Recognition of a thioredoxin family protein by a helical minibinder

A surface that mixes hydrocarbon with charge asks two things of a partner: it must cover the nonpolar groups, and it must compensate any polar groups that it deprives of water. The target here, a thioredoxin family protein from Roseobacteraceae, posed this problem with a helix bearing small, aliphatic and basic residues, next to a patch of largely polar loops.

Target sequence: MAWIGGGVVVLGGATLFGTRSVLAKVAERDLTRLGQGVPTVVQVHDPQCPTCNALQSQTRQALKGFGQDELQYLVADIKTQEGQSFAGRYGVPHVTLLLFDGEGNLVETLQGMRPAAELRPAFERLAK

The binder had 64 residues, arranged as two helices joined by a loop.

Starting sequence: SLIKIHIILTIIMTIIQITIEYYYNNPEEFPDPEERERLIKELAKILKKLDKIQEKVQDEIASQ

The two are predicted to dock like this:
């Protein structure tokens, strides 16, 4: 009984982790969260583009230490209708970060691959 | 039993997770992208509810 119970707890933990990962992906792609009082970094992203994935990794690294109520991260995924429409509204390609204040005003555009060390000061200015 | 409930919820949640990821990765297989996005949101709502229930079930099992 104990070894079966231990296996159930481990499998349940793995499922909850997978669930939270999927729900985070869904929440990050909800662009209606923009302009709701929290400064926001929106990444215009192609999940099949290696440079986009590299920028995302650097962006997540630069976002460490910010709470969700201090600085929000959203993804405009150009493989979805919502993400492609968003990118079209701002006239930007993928591999782009759009920095919005808490009222939804665009304050800075960062195009191209950038290391976390370059992104962090911009995020700190935005979160103020 | 709690273990039986835990297993059933795990299966259901896994199917929902796979379905959401499939919808994200295969937008070209759906003729109406608005319907796909709506379905993802509905599945995510269900998954959130099941996550809370499963967390309670898992906590109760661990407390035994």
């Amino acid at each position: 009984m104990a070894w079966i119970g231990g296996g159930v707890v481990v499998l349940g933990g793995a499922t909850l982790f997978g669930t939270r990962s999927v729900l985070a992906k869904v929440a990050e792609r909800d662009l209606t969260r923009l302009g709701q009082g929290v400064p926001t970094v929106v990444q215009v992203h192609d999940p099949q583009c290696p440079t986009c994935n590299a920028l995302q990794s650097q962006t997540r690294q630069a976002l460490k230490g910010f709470g969700q109520d201090e600085l929000q991260y959203l993804v405009a995924d150009i493989k979805t209708q919502e993400g492609q429409s968003f990118a079209g509204r701002y006239g930007v390609p993928h591999v782009t970060l759009l920095l919005f204040d808490g009222e939804g005003n665009l304050v800075e555009t960062l195009q191209g691959m950038r290391p976390a060390a370059e992104l962090r000061p911009a995020f700190e200015r935005l979160a103020k | 039993s709690l273990i039986k409930i835990h297993i059933i919820l795990t299966i259901i949640m896994t199917i929902i997770q796979i379905t959401i990821e499939y919808y994200y990765n295969n937008p070209e297989e759906f003729p109406d992208p608005e319907e796909r996005e709506r379905l993802i949101k509905e599945l995510a709502k269900i998954l959130k509810k099941l996550d809370k229930i499963q967390e309670k079930v898992q906590d109760e099992i661990a407390s035994q």

A script made substitutions one at a time, each in the best design so far, here called the working design. However plausible they seem, the structures and binding effects described were all computed, and none was measured.

1. The first design had proline in place of Leu47, which lay in the binder's second helix against target Thr19 and Leu23. Compared with the starting design, the variant was predicted to bind more weakly, and no reliable bound arrangement emerged. Proline lacks a backbone amide hydrogen, so it probably disturbed the helix as well as removing a nonpolar contact.

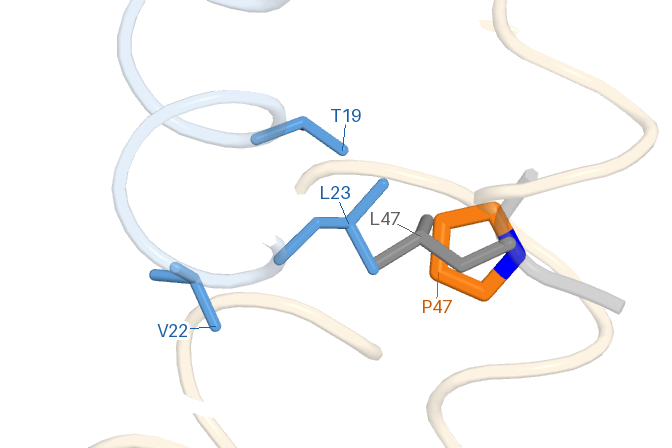
Proline (orange) in place of binder Leu47 (gray), with target Thr19, Val22 and Leu23 in blue. Here and below, any dashes link polar atoms that lie close in one sampled model; some don't hold up in repeat predictions, and the text doesn't count them.

2. Aspartate was put in place of Glu28, a binder loop residue with no lasting target contact. The substitution was predicted to make a far better binder, and this became the working design. Asp28 only grazed target Gln48 and Lys79, but binder Pro27 settled against target Pro47. Binder Gln17 moved a hydrogen bond from the backbone of target Thr15 to that of Thr19, while binder Tyr24 and Ala44 drew back from target Val26. The shorter side chain may have helped the loop to seat, since its own contacts hardly explained so large a gain.

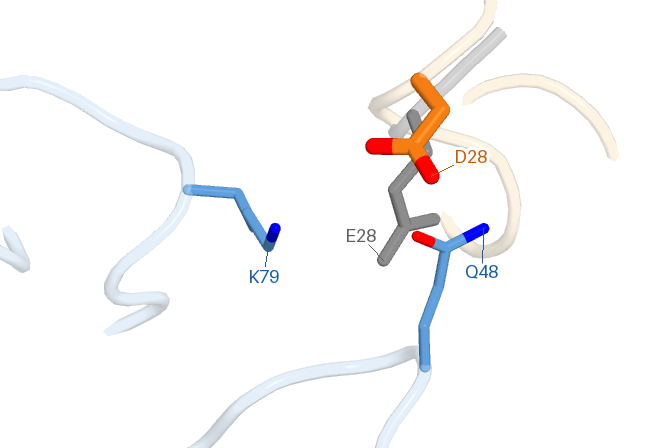
Aspartate in place of binder Glu28, with target Gln48 and Lys79, the earlier binder superimposed on the new pose.

3. Asparagine took the place of binder Gln58, which hydrogen-bonded to the backbone of target Val9 and rested on Gly12. For predicted binding, the substitution was about neutral, and it was not kept. Asn58 merely brushed target Leu16, which lost its contact with binder Gln54. The contacts at this end of the helix apparently contributed little.

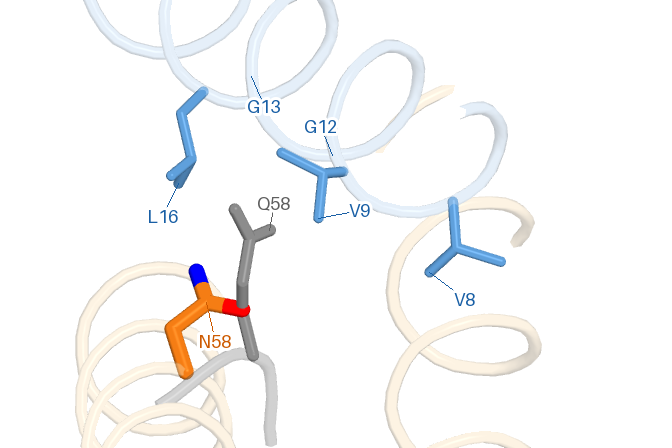
Asparagine in place of binder Gln58, with target Val9, Gly12 and Leu16.

4. This design carried valine in place of Ala44, a second-helix residue in marginal contact with target Leu23 and Val26. The substitution pushed computed binding downward. Valine engaged both residues more fully, but binder Met13 lost contact with target Thr19, and polar contacts shifted elsewhere. The branched side chain may have nudged the helices out of position.

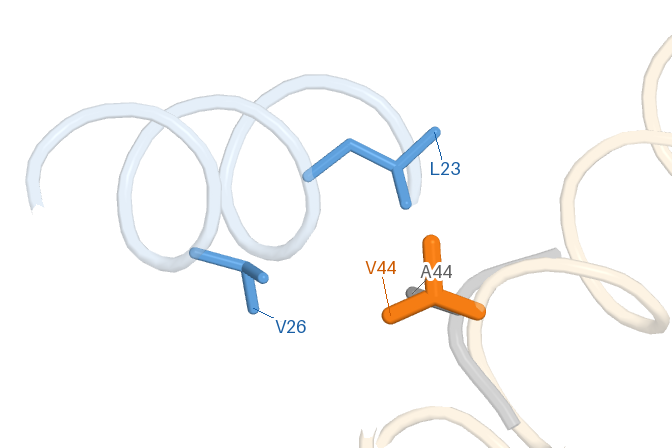
Valine in place of binder Ala44, with target Leu23 and Val26.

5. Glutamate stood in place of Arg36, which reached from the second helix to form a salt bridge with target Asp77, close to the like charge of target Arg29. The variant's modelled grip was far looser than before. Glu36 found no steady partner, binder Pro27 left target Pro47 and Gln48, and binder Glu37 lost its salt bridge to target Arg29. Losing the pairing with Asp77 probably unsettled the whole region.

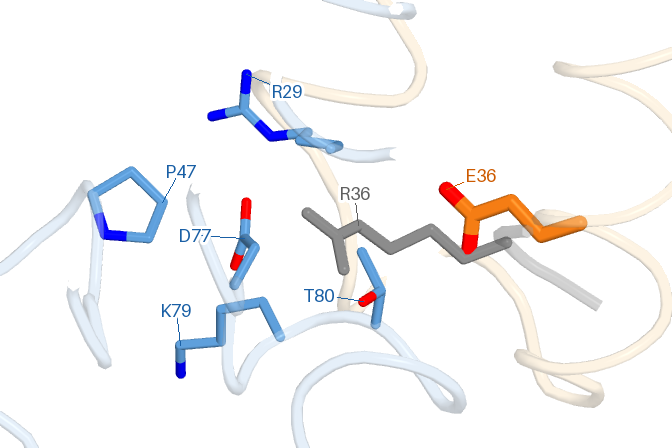
Glutamate in place of binder Arg36, with target Arg29, Pro47 and Asp77.

6. Glutamine was put in place of binder Glu55, the salt-bridge partner of target Arg20. Variant and working design were predicted to bind about equally, so glutamate stayed. Gln55 made no persistent contact. Ion pairs open to water often repay little more than their cost in hydration, which may have been the case here.

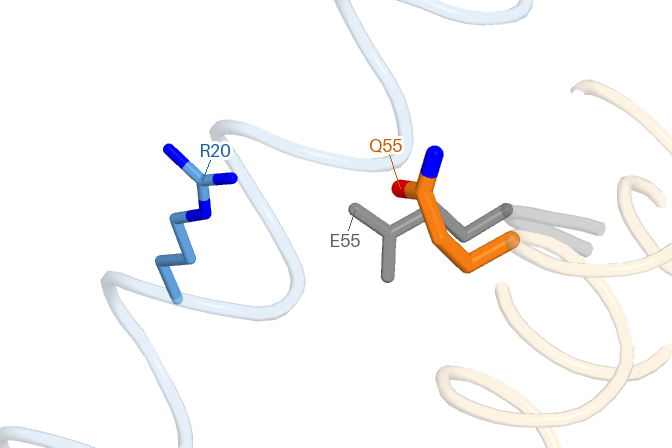
Glutamine in place of binder Glu55, with target Arg20.

7. Lysine took the place of Glu34, which touched target Gln81 from early in the second helix. The result was expected to be a poorer binder than the working design. Lys34 still met Gln81, but binder Glu37 exchanged its salt bridge with target Arg29 for a hydrogen bond to the Gln81 backbone. The cost of the charge reversal therefore seemed indirect.

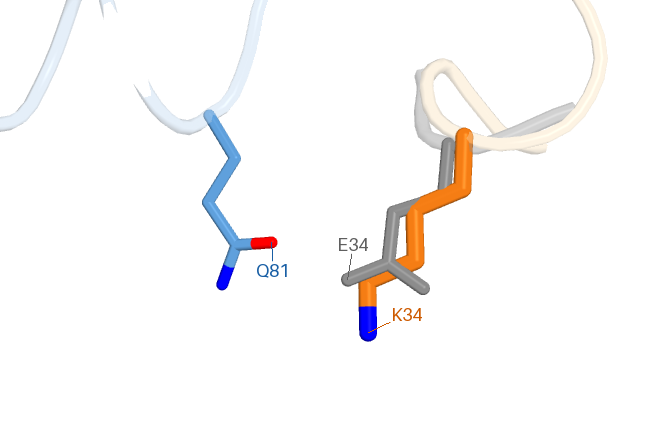
Lysine in place of binder Glu34, with target Gln81.

8. This design had isoleucine in place of Thr14, a first-helix residue without a regular partner on the target. For computed binding, the substitution was essentially neutral, and it was set aside. Ile14 just reached target Thr15, presumably burying too little surface to matter.

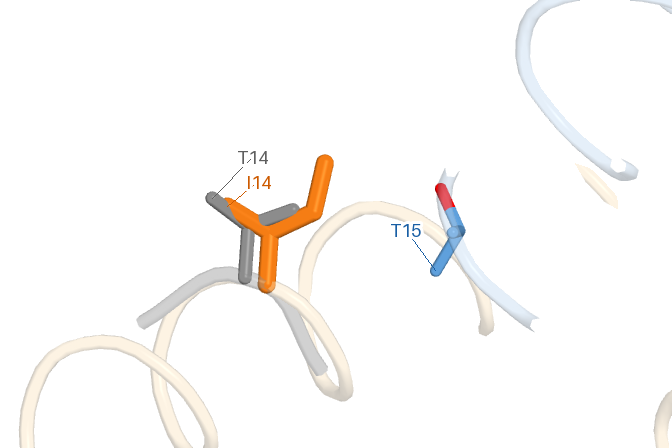
Isoleucine in place of binder Thr14, with target Thr15.

9. Histidine stood in place of Ile40, which leaned from the second helix onto target Val26. The substitution drove predicted binding downward. His40 held no stable contact, and binder Arg36 lost its salt bridge to target Asp77, although binder Tyr24 and Ala44 closed on Val26. A polar ring was probably a poor replacement for an aliphatic group beside valine.

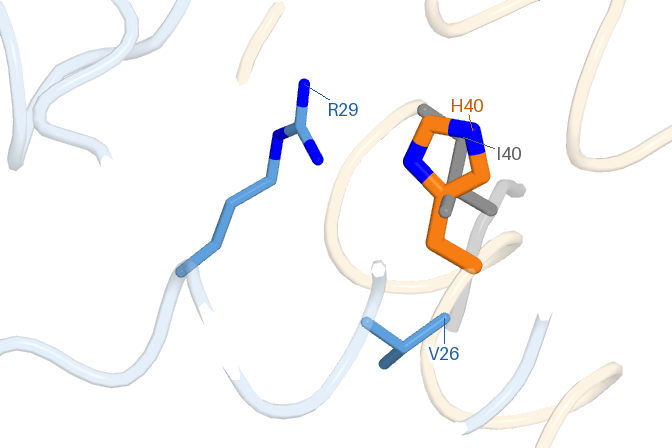
Histidine in place of binder Ile40, with target Val26 and Arg29.

10. Leucine was put in place of Asn25, which skimmed target Pro47 and Gln48 from the end of the first helix. The predicted hold on the target was looser than before. Leu25 made the same faint contacts, leaving the loss largely unexplained. Asparagine often suits helix ends and may have supported the turn into the loop.

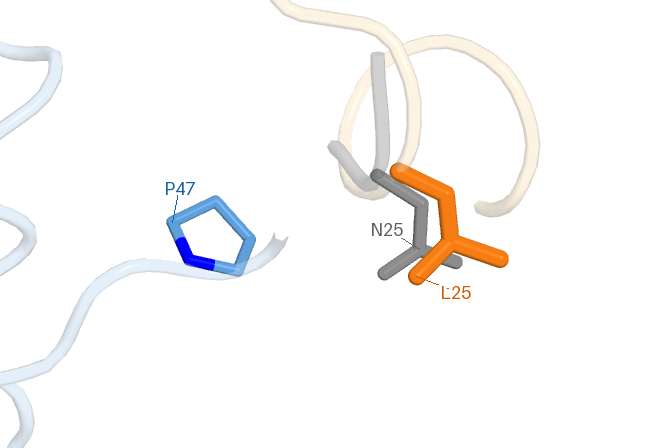
Leucine in place of binder Asn25, with target Pro47.

11. Methionine took the place of binder Ile3, which lightly touched target Ile4 and Val8. The variant was computed to bind much like the working design and was not adopted. Met3 lay more fully against Val8, but added contact at this edge of the interface seemed to be worth little.

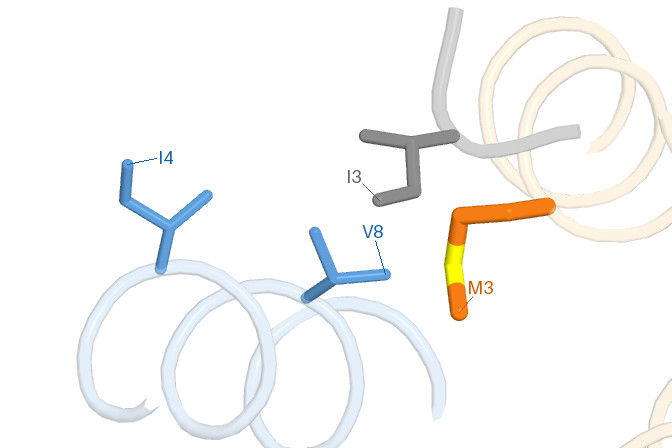
Methionine in place of binder Ile3, with target Ile4 and Val8.

12. This design carried arginine in place of Pro27, the binder loop residue nestled against target Pro47, Gln48 and Lys79. It was predicted to be a far poorer binder. Arg27 kept contact with Pro47 and paired with target Asp77, but it approached the positive charge of target Arg29, and binder Arg36 lost its own bridge to Asp77. The new ion pair thus appeared only to displace an existing one, at the price of proline's fit and rigidity.

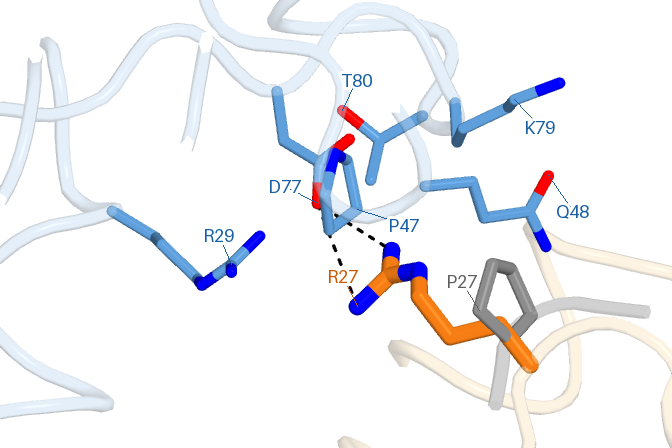
Arginine in place of binder Pro27, with target Arg29, Pro47, Gln48, Asp77 and Lys79.

13. Tyrosine stood in place of binder Arg36, the partner of target Asp77 and neighbour of target Arg29. For modelled binding, the substitution was detrimental. The ring lay against target Lys79 and Thr80, but the bridge to Asp77 was gone, as was that between binder Glu37 and target Arg29. Aromatic contact apparently made up only part of the loss.

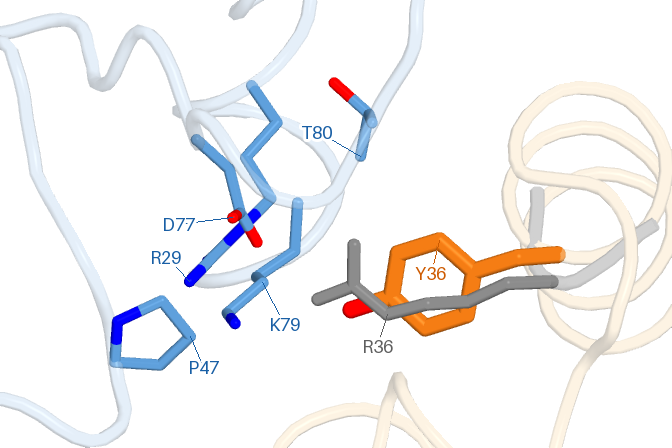
Tyrosine in place of binder Arg36, with target Arg29, Asp77, Lys79 and Thr80.

14. Glutamate was put in place of Pro33, which grazed target Lys79 from the start of the second helix. The substitution moved predicted binding downward. Glu33 made only glancing contact with target Lys79, Thr80 and Gln81, while binder Arg36 and Glu37 lost their respective salt bridges to target Asp77 and Arg29. Proline may have served to position these charged neighbours.

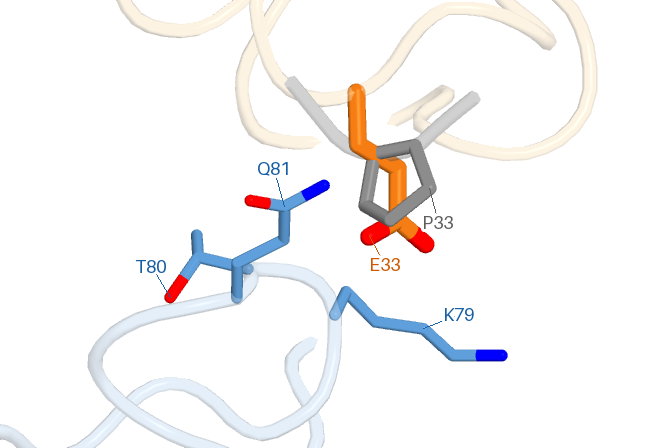
Glutamate in place of binder Pro33, with target Lys79, Thr80 and Gln81.

15. Glutamine took the place of binder Arg36, which paired with target Asp77 near target Arg29. The variant's computed grip was far looser than before. Gln36 had no lasting contact, and binder Pro27 and Glu37 lost the same interactions as in design 5. Since acidic, aromatic and neutral amide replacements all fell short, arginine's positive charge and reach were probably what mattered.

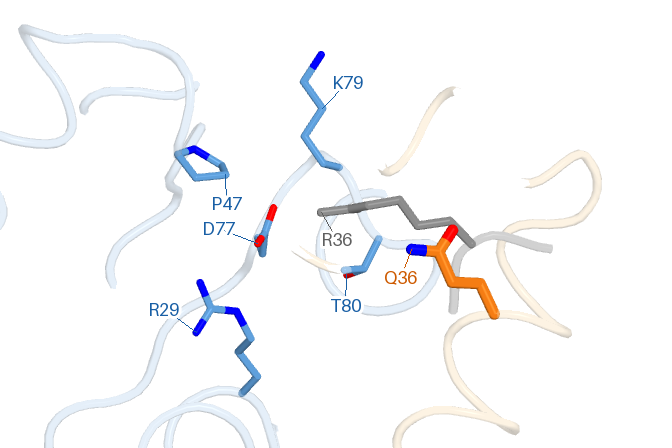
Glutamine in place of binder Arg36, with target Arg29, Pro47 and Asp77.

16. This design had valine in place of binder Ile3, which lay just within reach of target Ile4 and Val8. Variant and working design were expected to bind about alike, and isoleucine remained. Val3 retained only a faint contact with Val8. Like the methionine result, this suggested a position tolerant of different nonpolar side chains.

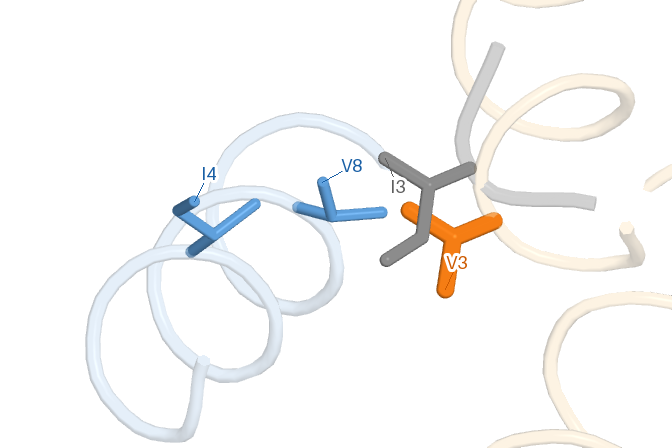
Valine in place of binder Ile3, with target Ile4 and Val8.

17. Methionine stood in place of Tyr24, a first-helix residue resting on target Arg29 and Pro47. The substitution was predicted to give a far better binder, and it was carried into the working design. Met24 lay along target Lys25, Val26 and Arg29. Binder Asp28 gained a salt bridge to target Lys79, binder Ala44 regained target Val26, and the hydrogen bond from binder Gln17 returned to the backbone of target Thr15. A flexible thioether probably fitted the target helix better than a rigid ring and let neighbouring residues draw closer.

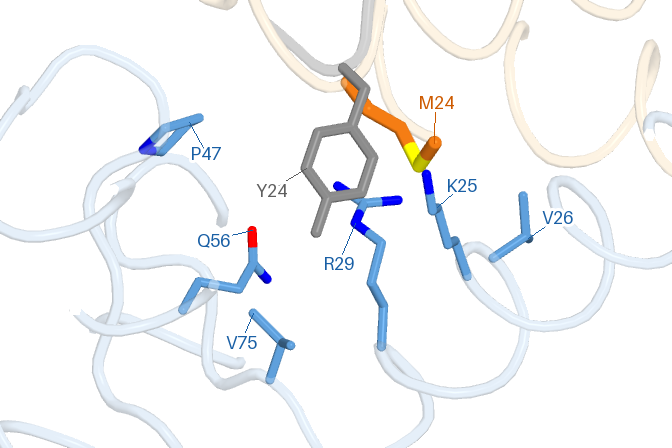
Methionine in place of binder Tyr24, with target Lys25, Val26, Arg29 and Pro47.

The best design overall combined aspartate in place of Glu28 with methionine in place of Tyr24. It was predicted to bind far better than the starting design, and its interface was modelled with confidence.

Final sequence: SLIKIHIILTIIMTIIQITIEYYMNNPDEFPDPEERERLIKELAKILKKLDKIQEKVQDEIASQ

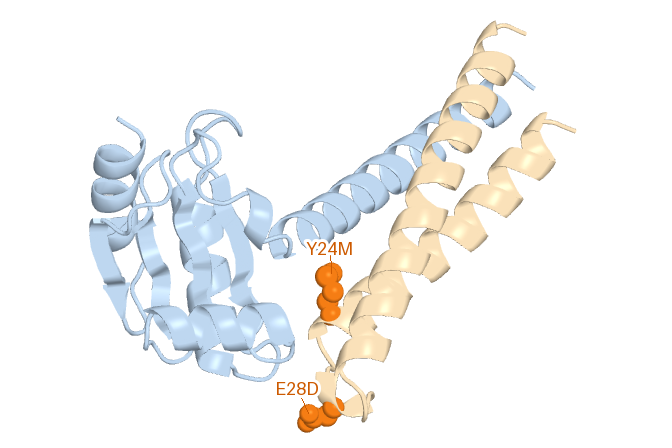
The final complex, with the target pale blue, the binder pale orange and the substituted Met24 and Asp28 side chains as orange spheres.

Along the target helix, the predictions favored a largely nonpolar covering: binder Met13, Ile20, Ile40 and Leu47 over target Thr15, Thr19, Val22, Leu23 and Val26, with flexible methionine at binder position 24 and small alanine at 44. Binder Gln17 supplied hydrogen bonds and Glu21 paired with target Lys25, although these two, like Met13 and Ile20, were never varied. Around the binder's loop, the predictions favored proline at 27 and 33, asparagine at 25, glutamate at 34, and complementary charges: binder Asp28, Arg36 and Glu37 facing target Lys79, Asp77 and Arg29, respectively. Binder positions 3, 14, 55 and 58 tolerated the substitutions tried. The predictions argued against proline at 47, valine at 44 and a polar ring at 40, and most strongly against giving up Arg36 or setting a competing arginine in place of Pro27.